# Fitting a minibinder to an ArpU family regulator from Listeria

The surface we looked at was a stretch of target helix, charged in places and nonpolar in others, together with neighbouring loops. It belonged to an ArpU family phage packaging/lysis transcriptional regulator from Listeria, and a 65-residue minibinder covered it with two helices.

The target sequence, possibly a single domain: MEQLLPNVADIQYMPTVRAFKRLIESYQLQRKYEKFDKWPAVLSDYQLADDGCDPFGLGRTINQLDPLFREIIIKSFFYKKQDIAVMYDLPYEIAQFKRLKKKAVIEVAALLEIVVLKQA

The starting binder: QSEEEKEKKRERLERLEAMKNPLTELYDRMLEEDSDDPAFQKVIRRIFRRFLRYLERKMRRVLKQ

Modelled complex:
Amino acid sequence: MEQLLPNVADIQYMPTVRAFKRLIESYQLQRKYEKFDKWPAVLSDYQLADDGCDPFGLGRTINQLDPLFREIIIKSFFYKKQDIAVMYDLPYEIAQFKRLKKKAVIEVAALLEIVVLKQA
Amino acid sequence: QSEEEKEKKRERLERLEAMKNPLTELYDRMLEEDSDDPAFQKVIRRIFRRFLRYLERKMRRVLKQ
């Protein structure tokens, strides 16, 4: 599904990454207090299982992404792997990978309505 | 409802209530770290409000059981 996104030139990328990390921290905190693991089971094609606890709809939102973007998001932000480790199984050079990761973060942040825009 | 069912319901509500303070503290720290960026603060406040609304809805659902 193609989405209408703000112009990339209007997006503050690093603040958007920080907002996404904050949302993940809140997601994990709520799962902890409800006695769930920090993230759901990771199924084929990096789909996240529906285990009954999905604050913000984060798991459902990640499942809407293309499988490549799911893999990048899960490895980078749940497993907290460095780019080199995430790239291990992918056929991209570092510059290409960084562009794909940026696109993946912007797409998931847009779906969650947490993109940080430049001040008008 | 049995006394055991009432006790389990109360424990679940206590766990849900107990997460409010840790989340608020985390949120306050994040806002302090980037206090000069109003656009970022707006998004962080939106995330916090969504979490609180989700939590309140969940607690209401448990109380109605």

Every structure and every effect on binding came from computational prediction, with nothing measured. Each candidate was made from the best binder so far, the working design, and compared with it.

## 1. Positions 18, 34 and 43

We began with p.Ala18Glu, p.Asp34Glu and p.Val43Lys. In the binder's first helix, Ala18 and Asp34 grazed target Tyr33 and Arg18, respectively; in its second, Val43 packed against target Ile114 and Val116.

Upon these edits, the complex was predicted to form less readily. Binder Glu34 formed salt bridges with target Arg18 and Arg22, but Lys43 traded its nonpolar partners for target Glu113. That lost packing may have outweighed the new charge pairs.

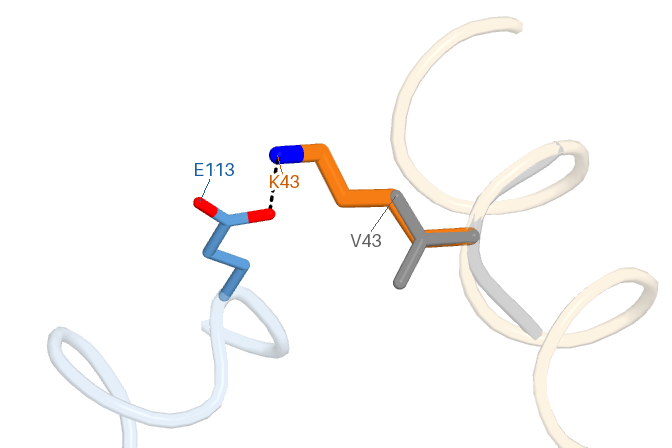
The p.Val43Lys edit near target Glu113, with the old binder laid onto the new pose; old side chains are gray, new ones orange and target residues blue. Only one of the repeated predictions is pictured each time, with dashes for its possible hydrogen bonds; the discussion ignores those that don't recur across predictions.

## 2. Positions 27, 47 and 50

Next came p.Tyr27Arg, p.Ile47Leu and p.Arg50Gln. Binder Tyr27 brushed target Arg22, and Ile47 sat against target Ala19, Leu23, Phe56 and Ile114. Binder Arg50 lay on that same phenylalanine and hydrogen-bonded to the backbone of target Leu112.

This variant was expected to bind less tightly than the working design. Binder Leu47 kept only target Leu23 and Phe56, while neither other replacement held a steady contact. A thinner interface core was the likely cost.

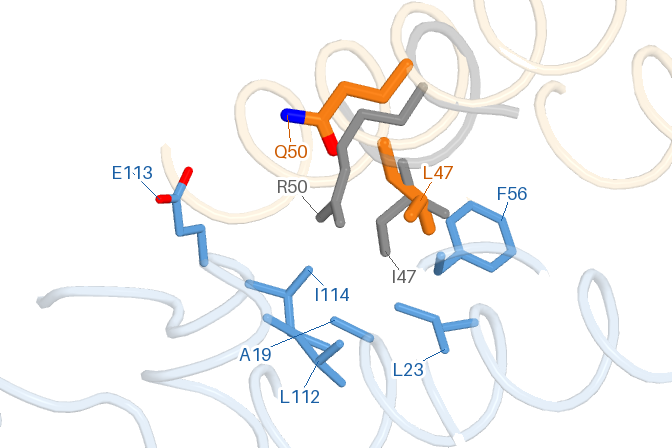
The p.Ile47Leu and p.Arg50Gln edits among target Ala19, Leu23, Phe56, Leu112 and Ile114.

## 3. Positions 27, 30 and 44

Here p.Tyr27Gln, p.Met30Asp and p.Ile44Asp surrounded target Arg22. Binder Tyr27 skimmed it, while Met30 and Ile44 packed on it, the latter also reaching target Ala19.

The predicted verdict was an impaired binder. All three replacements made polar bonds to the arginine, but binder Asp30 also approached the like-charged target Glu25. Repulsion and the cost of stripping water from two acids may have exceeded the gain.

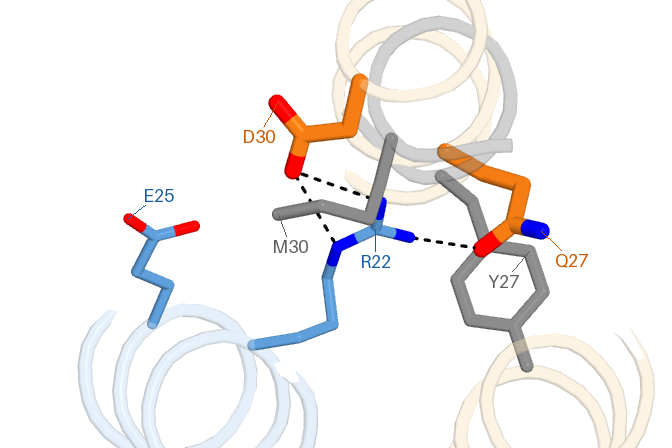
The p.Met30Asp and p.Tyr27Gln edits beside target Arg22 and Glu25.

## 4. Position 27

Then p.Tyr27Lys was tried alone, replacing the binder ring that lightly touched target Arg22.

The sequence containing it bound about as tightly in the model. The lysine found no steady partner, suggesting that the tyrosine contributed little at this stage. The starting binder remained our working design.

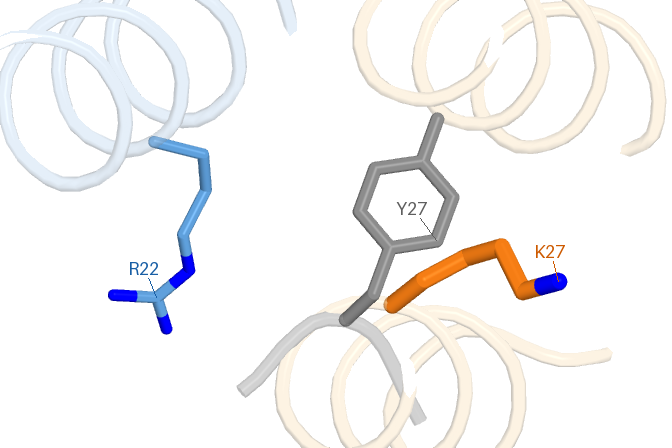
The p.Tyr27Lys edit near target Arg22.

## 5. Positions 26, 47 and 51

This candidate combined p.Leu26Tyr, p.Ile47Leu and p.Phe51Asp. Binder Leu26 rested on target Glu25, Ile47 filled its nonpolar patch, and Phe51 packed against target Gln30 and Phe56.

With these edits, the modelled complex formed less readily. Binder Tyr26 hydrogen-bonded to target Glu25 and the Arg22 backbone, and Asp51 to target Ser26 and Gln30, while Leu47 again lost target Ala19. Placing a charge beside target Phe56 plausibly cost more than those bonds returned.

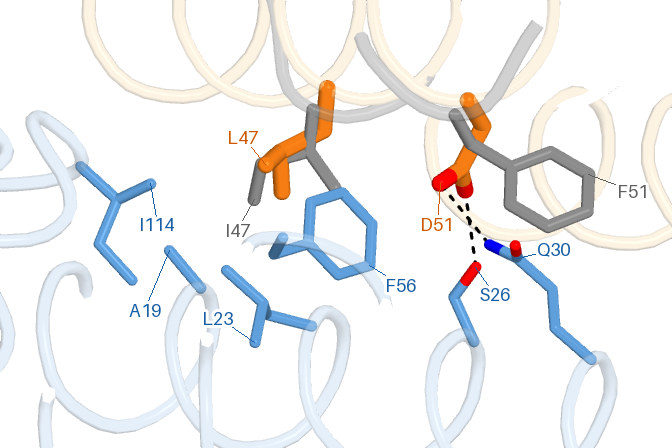
The p.Ile47Leu and p.Phe51Asp edits with target Ala19, Leu23, Ser26, Gln30, Phe56 and Ile114.

## 6. Position 40

With p.Phe40Ala, the binder's second helix gave up a ring that touched target Pro15, Arg18, Ala19 and Val116.

The variant was predicted to bind more tightly, and it became the working design. Of those partners, the alanine retained only the valine. Contacts alone did not explain the gain; perhaps the ring had been too bulky for the helix to settle comfortably.

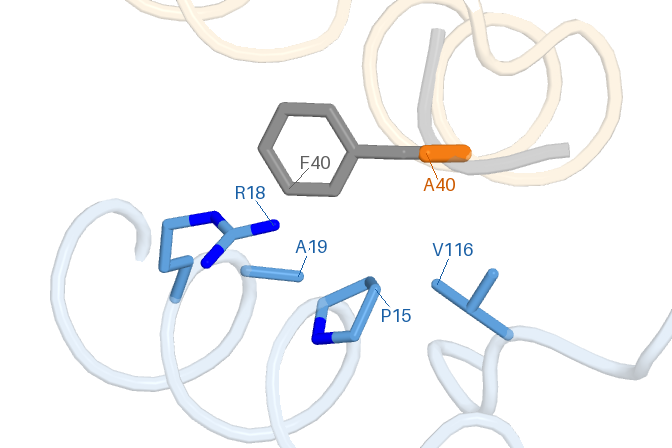
The p.Phe40Ala edit facing target Pro15, Arg18, Ala19 and Val116.

## 7. Positions 26, 43 and 54

We turned to p.Leu26Trp, p.Val43His and p.Tyr54Asn. Binder Leu26 now lay against target Glu25 and Ser26, and Val43 against target Ile114 and Val116. Binder Tyr54 covered target Gln30 and Pro55 and hydrogen-bonded to target Glu34.

The computed verdict was a severely impaired binder. It could not be placed reliably on the target, so there were no new contacts to interpret. Disturbing three separate packing sites may have been too much.

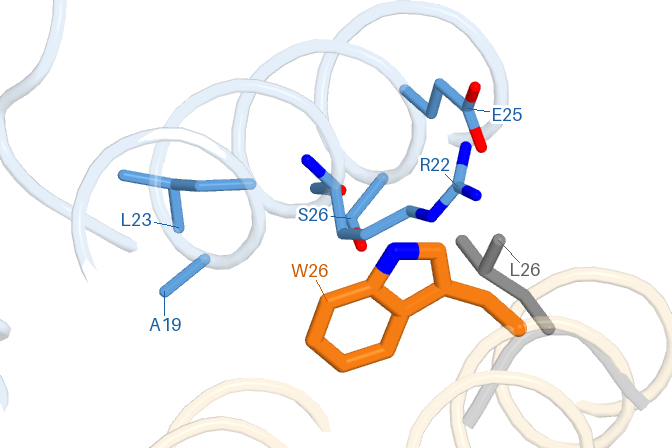
The p.Leu26Trp edit near target Arg22, Glu25 and Ser26, with the variant laid onto the earlier design's pose.

## 8. Positions 18, 22 and 51

The edits were p.Ala18Tyr, p.Pro22Leu and p.Phe51Val. Binder Ala18 and Pro22 both leaned on target Tyr33, while Phe51 met target Ser26, Gln30 and Phe56.

Predicted tightness was essentially unchanged, and the edits were set aside. Binder Tyr18 had no lasting contact, Leu22 reached target Leu29, and Val51 kept target Phe56. Compared with the earlier aspartate, valine suggested that nonpolar character mattered more than size here, although its companion edits could have compensated.

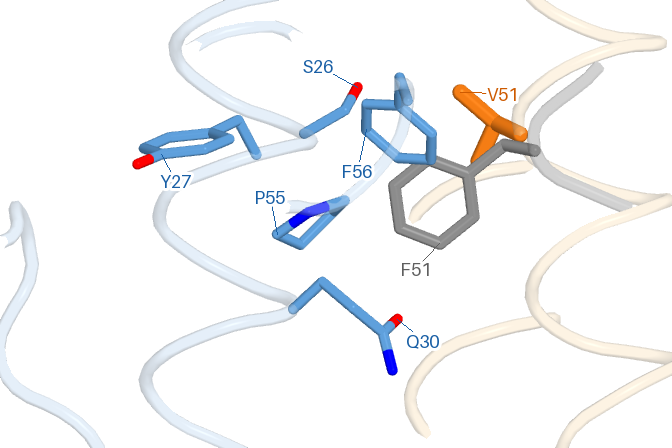
The p.Phe51Val edit with target Ser26, Tyr27, Gln30, Pro55 and Phe56.

## 9. Positions 22, 26 and 34

Along the binder's first helix came p.Pro22Glu, p.Leu26Tyr and p.Asp34Glu. Its Pro22 touched target Tyr33, Leu26 packed on target Glu25 and Ser26, and Asp34 formed a salt bridge with target Arg18.

Upon these edits, the complex was computed to form more readily, and all three entered the working design. Binder Glu22 hydrogen-bonded to target Tyr33 and packed on target Leu29. Binder Tyr26 lay across target Arg22 and Glu25, and the longer Glu34 bridged target Arg18 and Arg22.

Added reach probably helped, as might removing a proline from a helix. But two of these edits had appeared in losing candidates, and none was tested alone, so the credit stayed with the group.

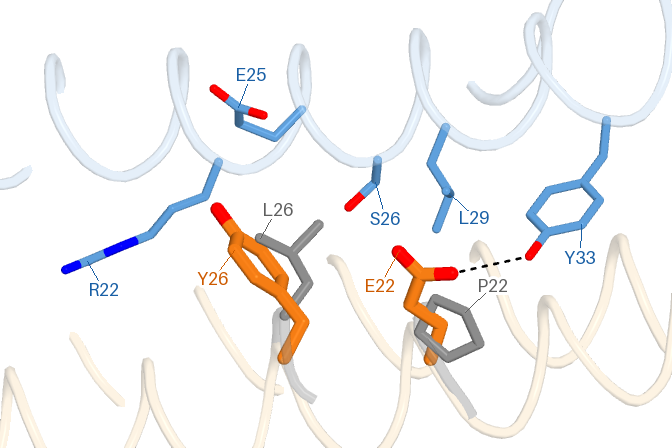
The p.Leu26Tyr and p.Pro22Glu edits along target Arg22, Glu25, Ser26, Leu29 and Tyr33.

## 10. Positions 34, 44 and 46

Next were p.Glu34Arg, p.Ile44Leu and p.Arg46Gln. Binder Glu34 held both target arginines, Ile44 grazed target Arg22, and Arg46 engaged the side chain and backbone of target Glu113.

This variant was expected to hold the target less tightly. Binder Leu44 packed on target Arg22, but Arg34 faced the positive target Arg18, and Gln46 scarcely reached the glutamate. Losing complementary charges at both sites was the likely explanation.

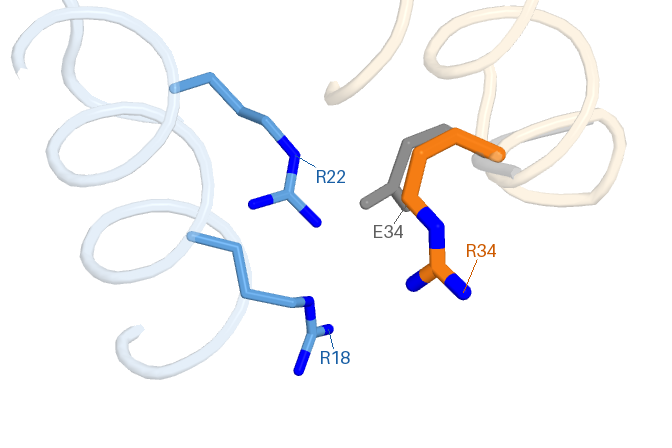
The p.Glu34Arg edit opposite target Arg18 and Arg22.

## 11. Position 40

The single edit p.Ala40Phe restored the original ring where the binder's alanine only brushed target Pro15 and Val116.

The verdict was a predicted impairment. The ring regained its four partners, but binder Glu33 lost its salt bridge to target Arg22, and binder Glu34 stopped packing there. Bulk apparently disturbed neighbouring interactions, and alanine had now been preferred in two backgrounds.

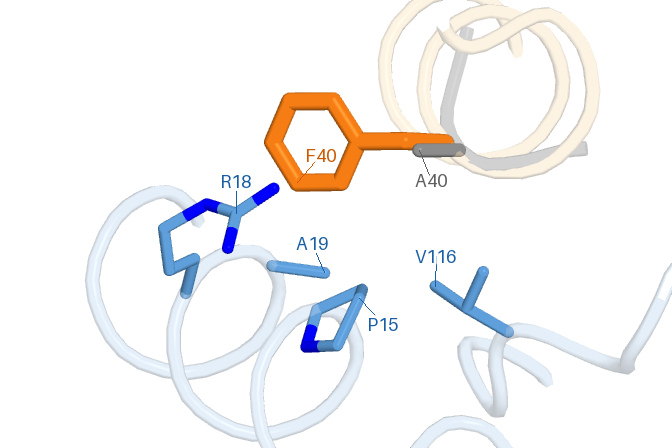
The p.Ala40Phe edit against target Pro15, Arg18, Ala19 and Val116.

## 12. Positions 27, 39 and 40

This candidate carried p.Tyr27Val, p.Ala39Gly and p.Ala40Gly. By now binder Tyr27 hydrogen-bonded to target Ser26 and the Arg22 backbone. The two alanines, early in the second helix, lightly touched target Val116 and its surroundings.

The sequence bound far more loosely in the prediction. Binder Val27 had no steady partner, and binder Asp37 lost its hydrogen bond to target Gln12. The tyrosine may have grown more important since the lysine test, and adjacent glycines could have loosened the helix.

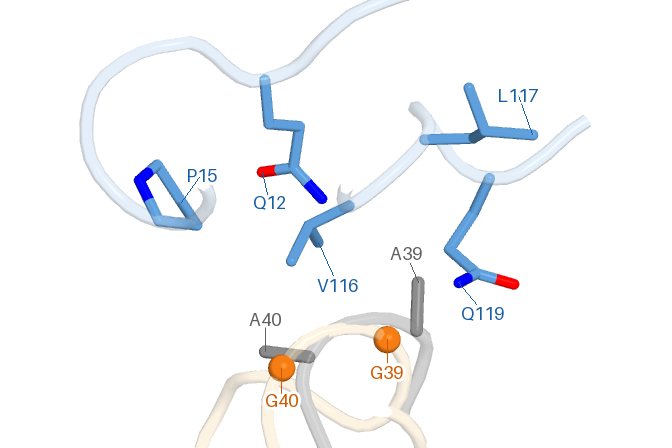
The p.Ala39Gly and p.Ala40Gly edits near target Gln12, Pro15, Val116, Leu117 and Gln119.

## 13. Positions 18, 37 and 39

We then saw p.Ala18Gly, p.Asp37Glu and p.Ala39Val. Binder Ala18 skimmed target Tyr33, Asp37 hydrogen-bonded from the connecting loop to target Gln12, and Ala39 grazed the target's tail.

Once they were made, the complex was predicted to form less readily. Binder Val39 packed on target Val116, Leu117 and Gln119, but Glu37 lost the hydrogen bond. That loss, or the poorer helix preference of glycine and valine, may have outweighed the packing.

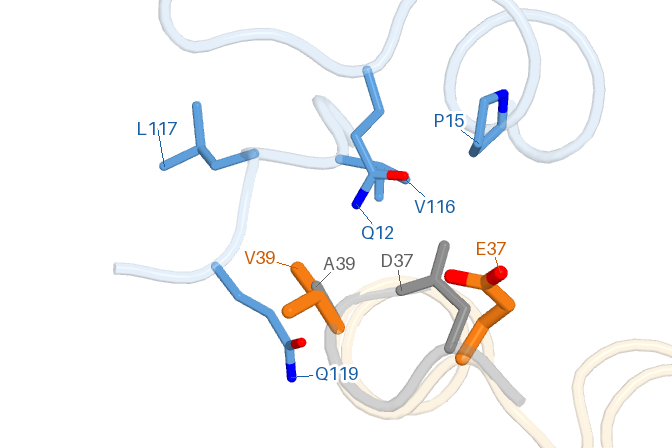
The p.Ala39Val and p.Asp37Glu edits with target Gln12, Val116, Leu117 and Gln119.

## 14. Positions 15, 33 and 37

Here we had p.Arg15Pro, p.Glu33Asp and p.Asp37Tyr. Binder Arg15 brushed target Tyr33, Glu33 paired with target Arg22, and Asp37 bonded to target Gln12.

The variant was expected to bind far less tightly. The shorter Asp33 and bulky Tyr37 made only glancing contacts with the target. Two polar links were gone, and the proline probably strained the binder's first helix.

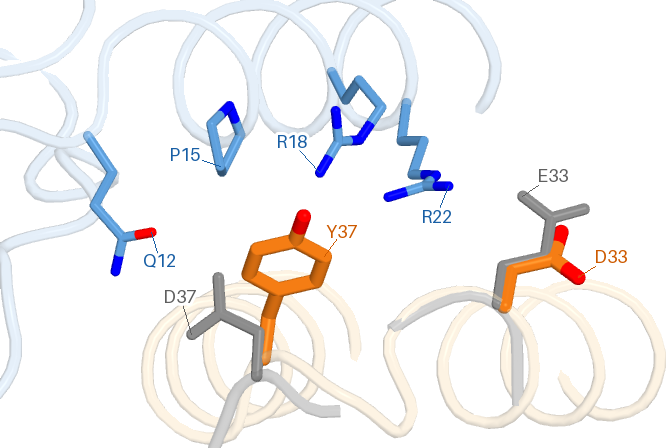
The p.Asp37Tyr and p.Glu33Asp edits near target Gln12, Arg18 and Arg22.

## 15. Positions 22, 27 and 34

The edits p.Glu22Asp, p.Tyr27Glu and p.Glu34Asp all fell in the binder's first helix. Its Glu22 contacted target Leu29 and Tyr33, Tyr27 bonded to target Arg22 and Ser26, and Glu34 spanned both target arginines.

The modelled verdict was a greatly impaired binder. The aspartates kept their polar bonds but lost packing on target Leu29 and Arg22, while binder Glu27 found no stable partner. Charge alone seemed unable to replace side-chain length and the ring.

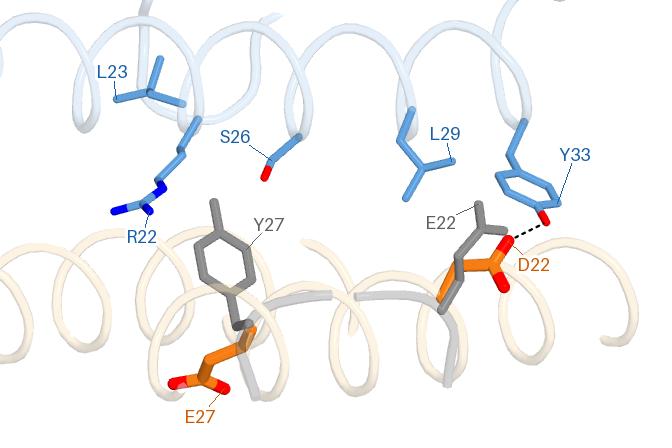
The p.Glu22Asp and p.Tyr27Glu edits along target Arg22, Ser26, Leu29 and Tyr33.

## 16. Positions 27, 39 and 43

This candidate joined p.Tyr27Val, p.Ala39Gly and p.Val43Ala. Binder Tyr27 rested on target Ser26 with its two hydrogen bonds, Ala39 skimmed the target's tail, and Val43 packed on target Ile114 and Val116.

The sequence containing them bound much more loosely in the model. Binder Val27 again lacked steady contact, Ala43 kept only target Ile114, and binder Ile47 lost target Ala19. Both helices seemed to lose their grip, though the edits could not be separated.

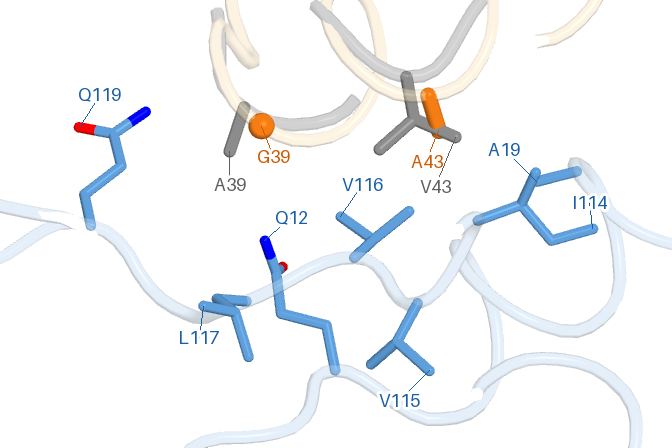
The p.Val43Ala and p.Ala39Gly edits near target Ala19, Ile114, Val116 and Gln119.

## The final design and what the target preferred

The best design was candidate 9, carrying p.Pro22Glu, p.Leu26Tyr, p.Asp34Glu and p.Phe40Ala. It was predicted to bind far better than the start, with a confidently modelled interface.

Its sequence: QSEEEKEKKRERLERLEAMKNELTEYYDRMLEEESDDPAAQKVIRRIFRRFLRYLERKMRRVLKQ

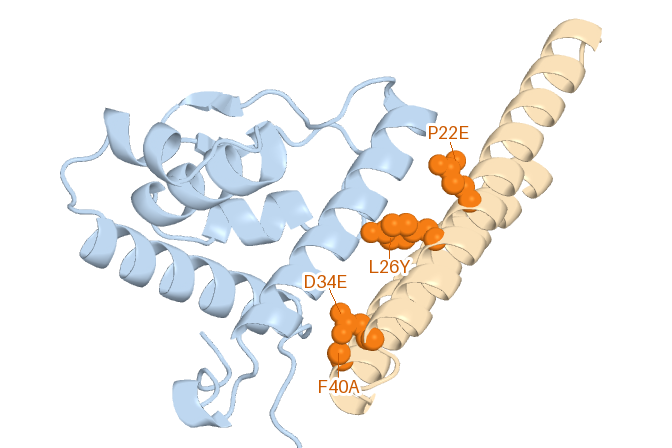
The final complex, with the target pale blue, the binder pale orange and side chains that differ from the start as orange spheres.

The predictions favored a nonpolar core, with binder Val43, Ile47 and Phe51 covering target Ala19, Leu23, Phe56, Ile114 and Val116. Binder Met19, Leu23 and Tyr54 extended the packing along the target helix. The clearest preference, shown by single edits in both directions, was alanine over phenylalanine at binder position 40.

Other preferences were less certain because they came from grouped edits. They were for glutamates at binder 33 and 34 facing the target's arginines, glutamate at 22 facing target Tyr33, and tyrosines at 26 and 27. Binder Asp37 suited target Gln12, while binder Arg46 and Arg50 suited the target loop around Leu112 and Glu113.

The predictions argued against charges in the core, a positive residue at binder 34, shortened acids, and new glycines or prolines in the helices. Extra contacts alone were never a dependable sign of a better design.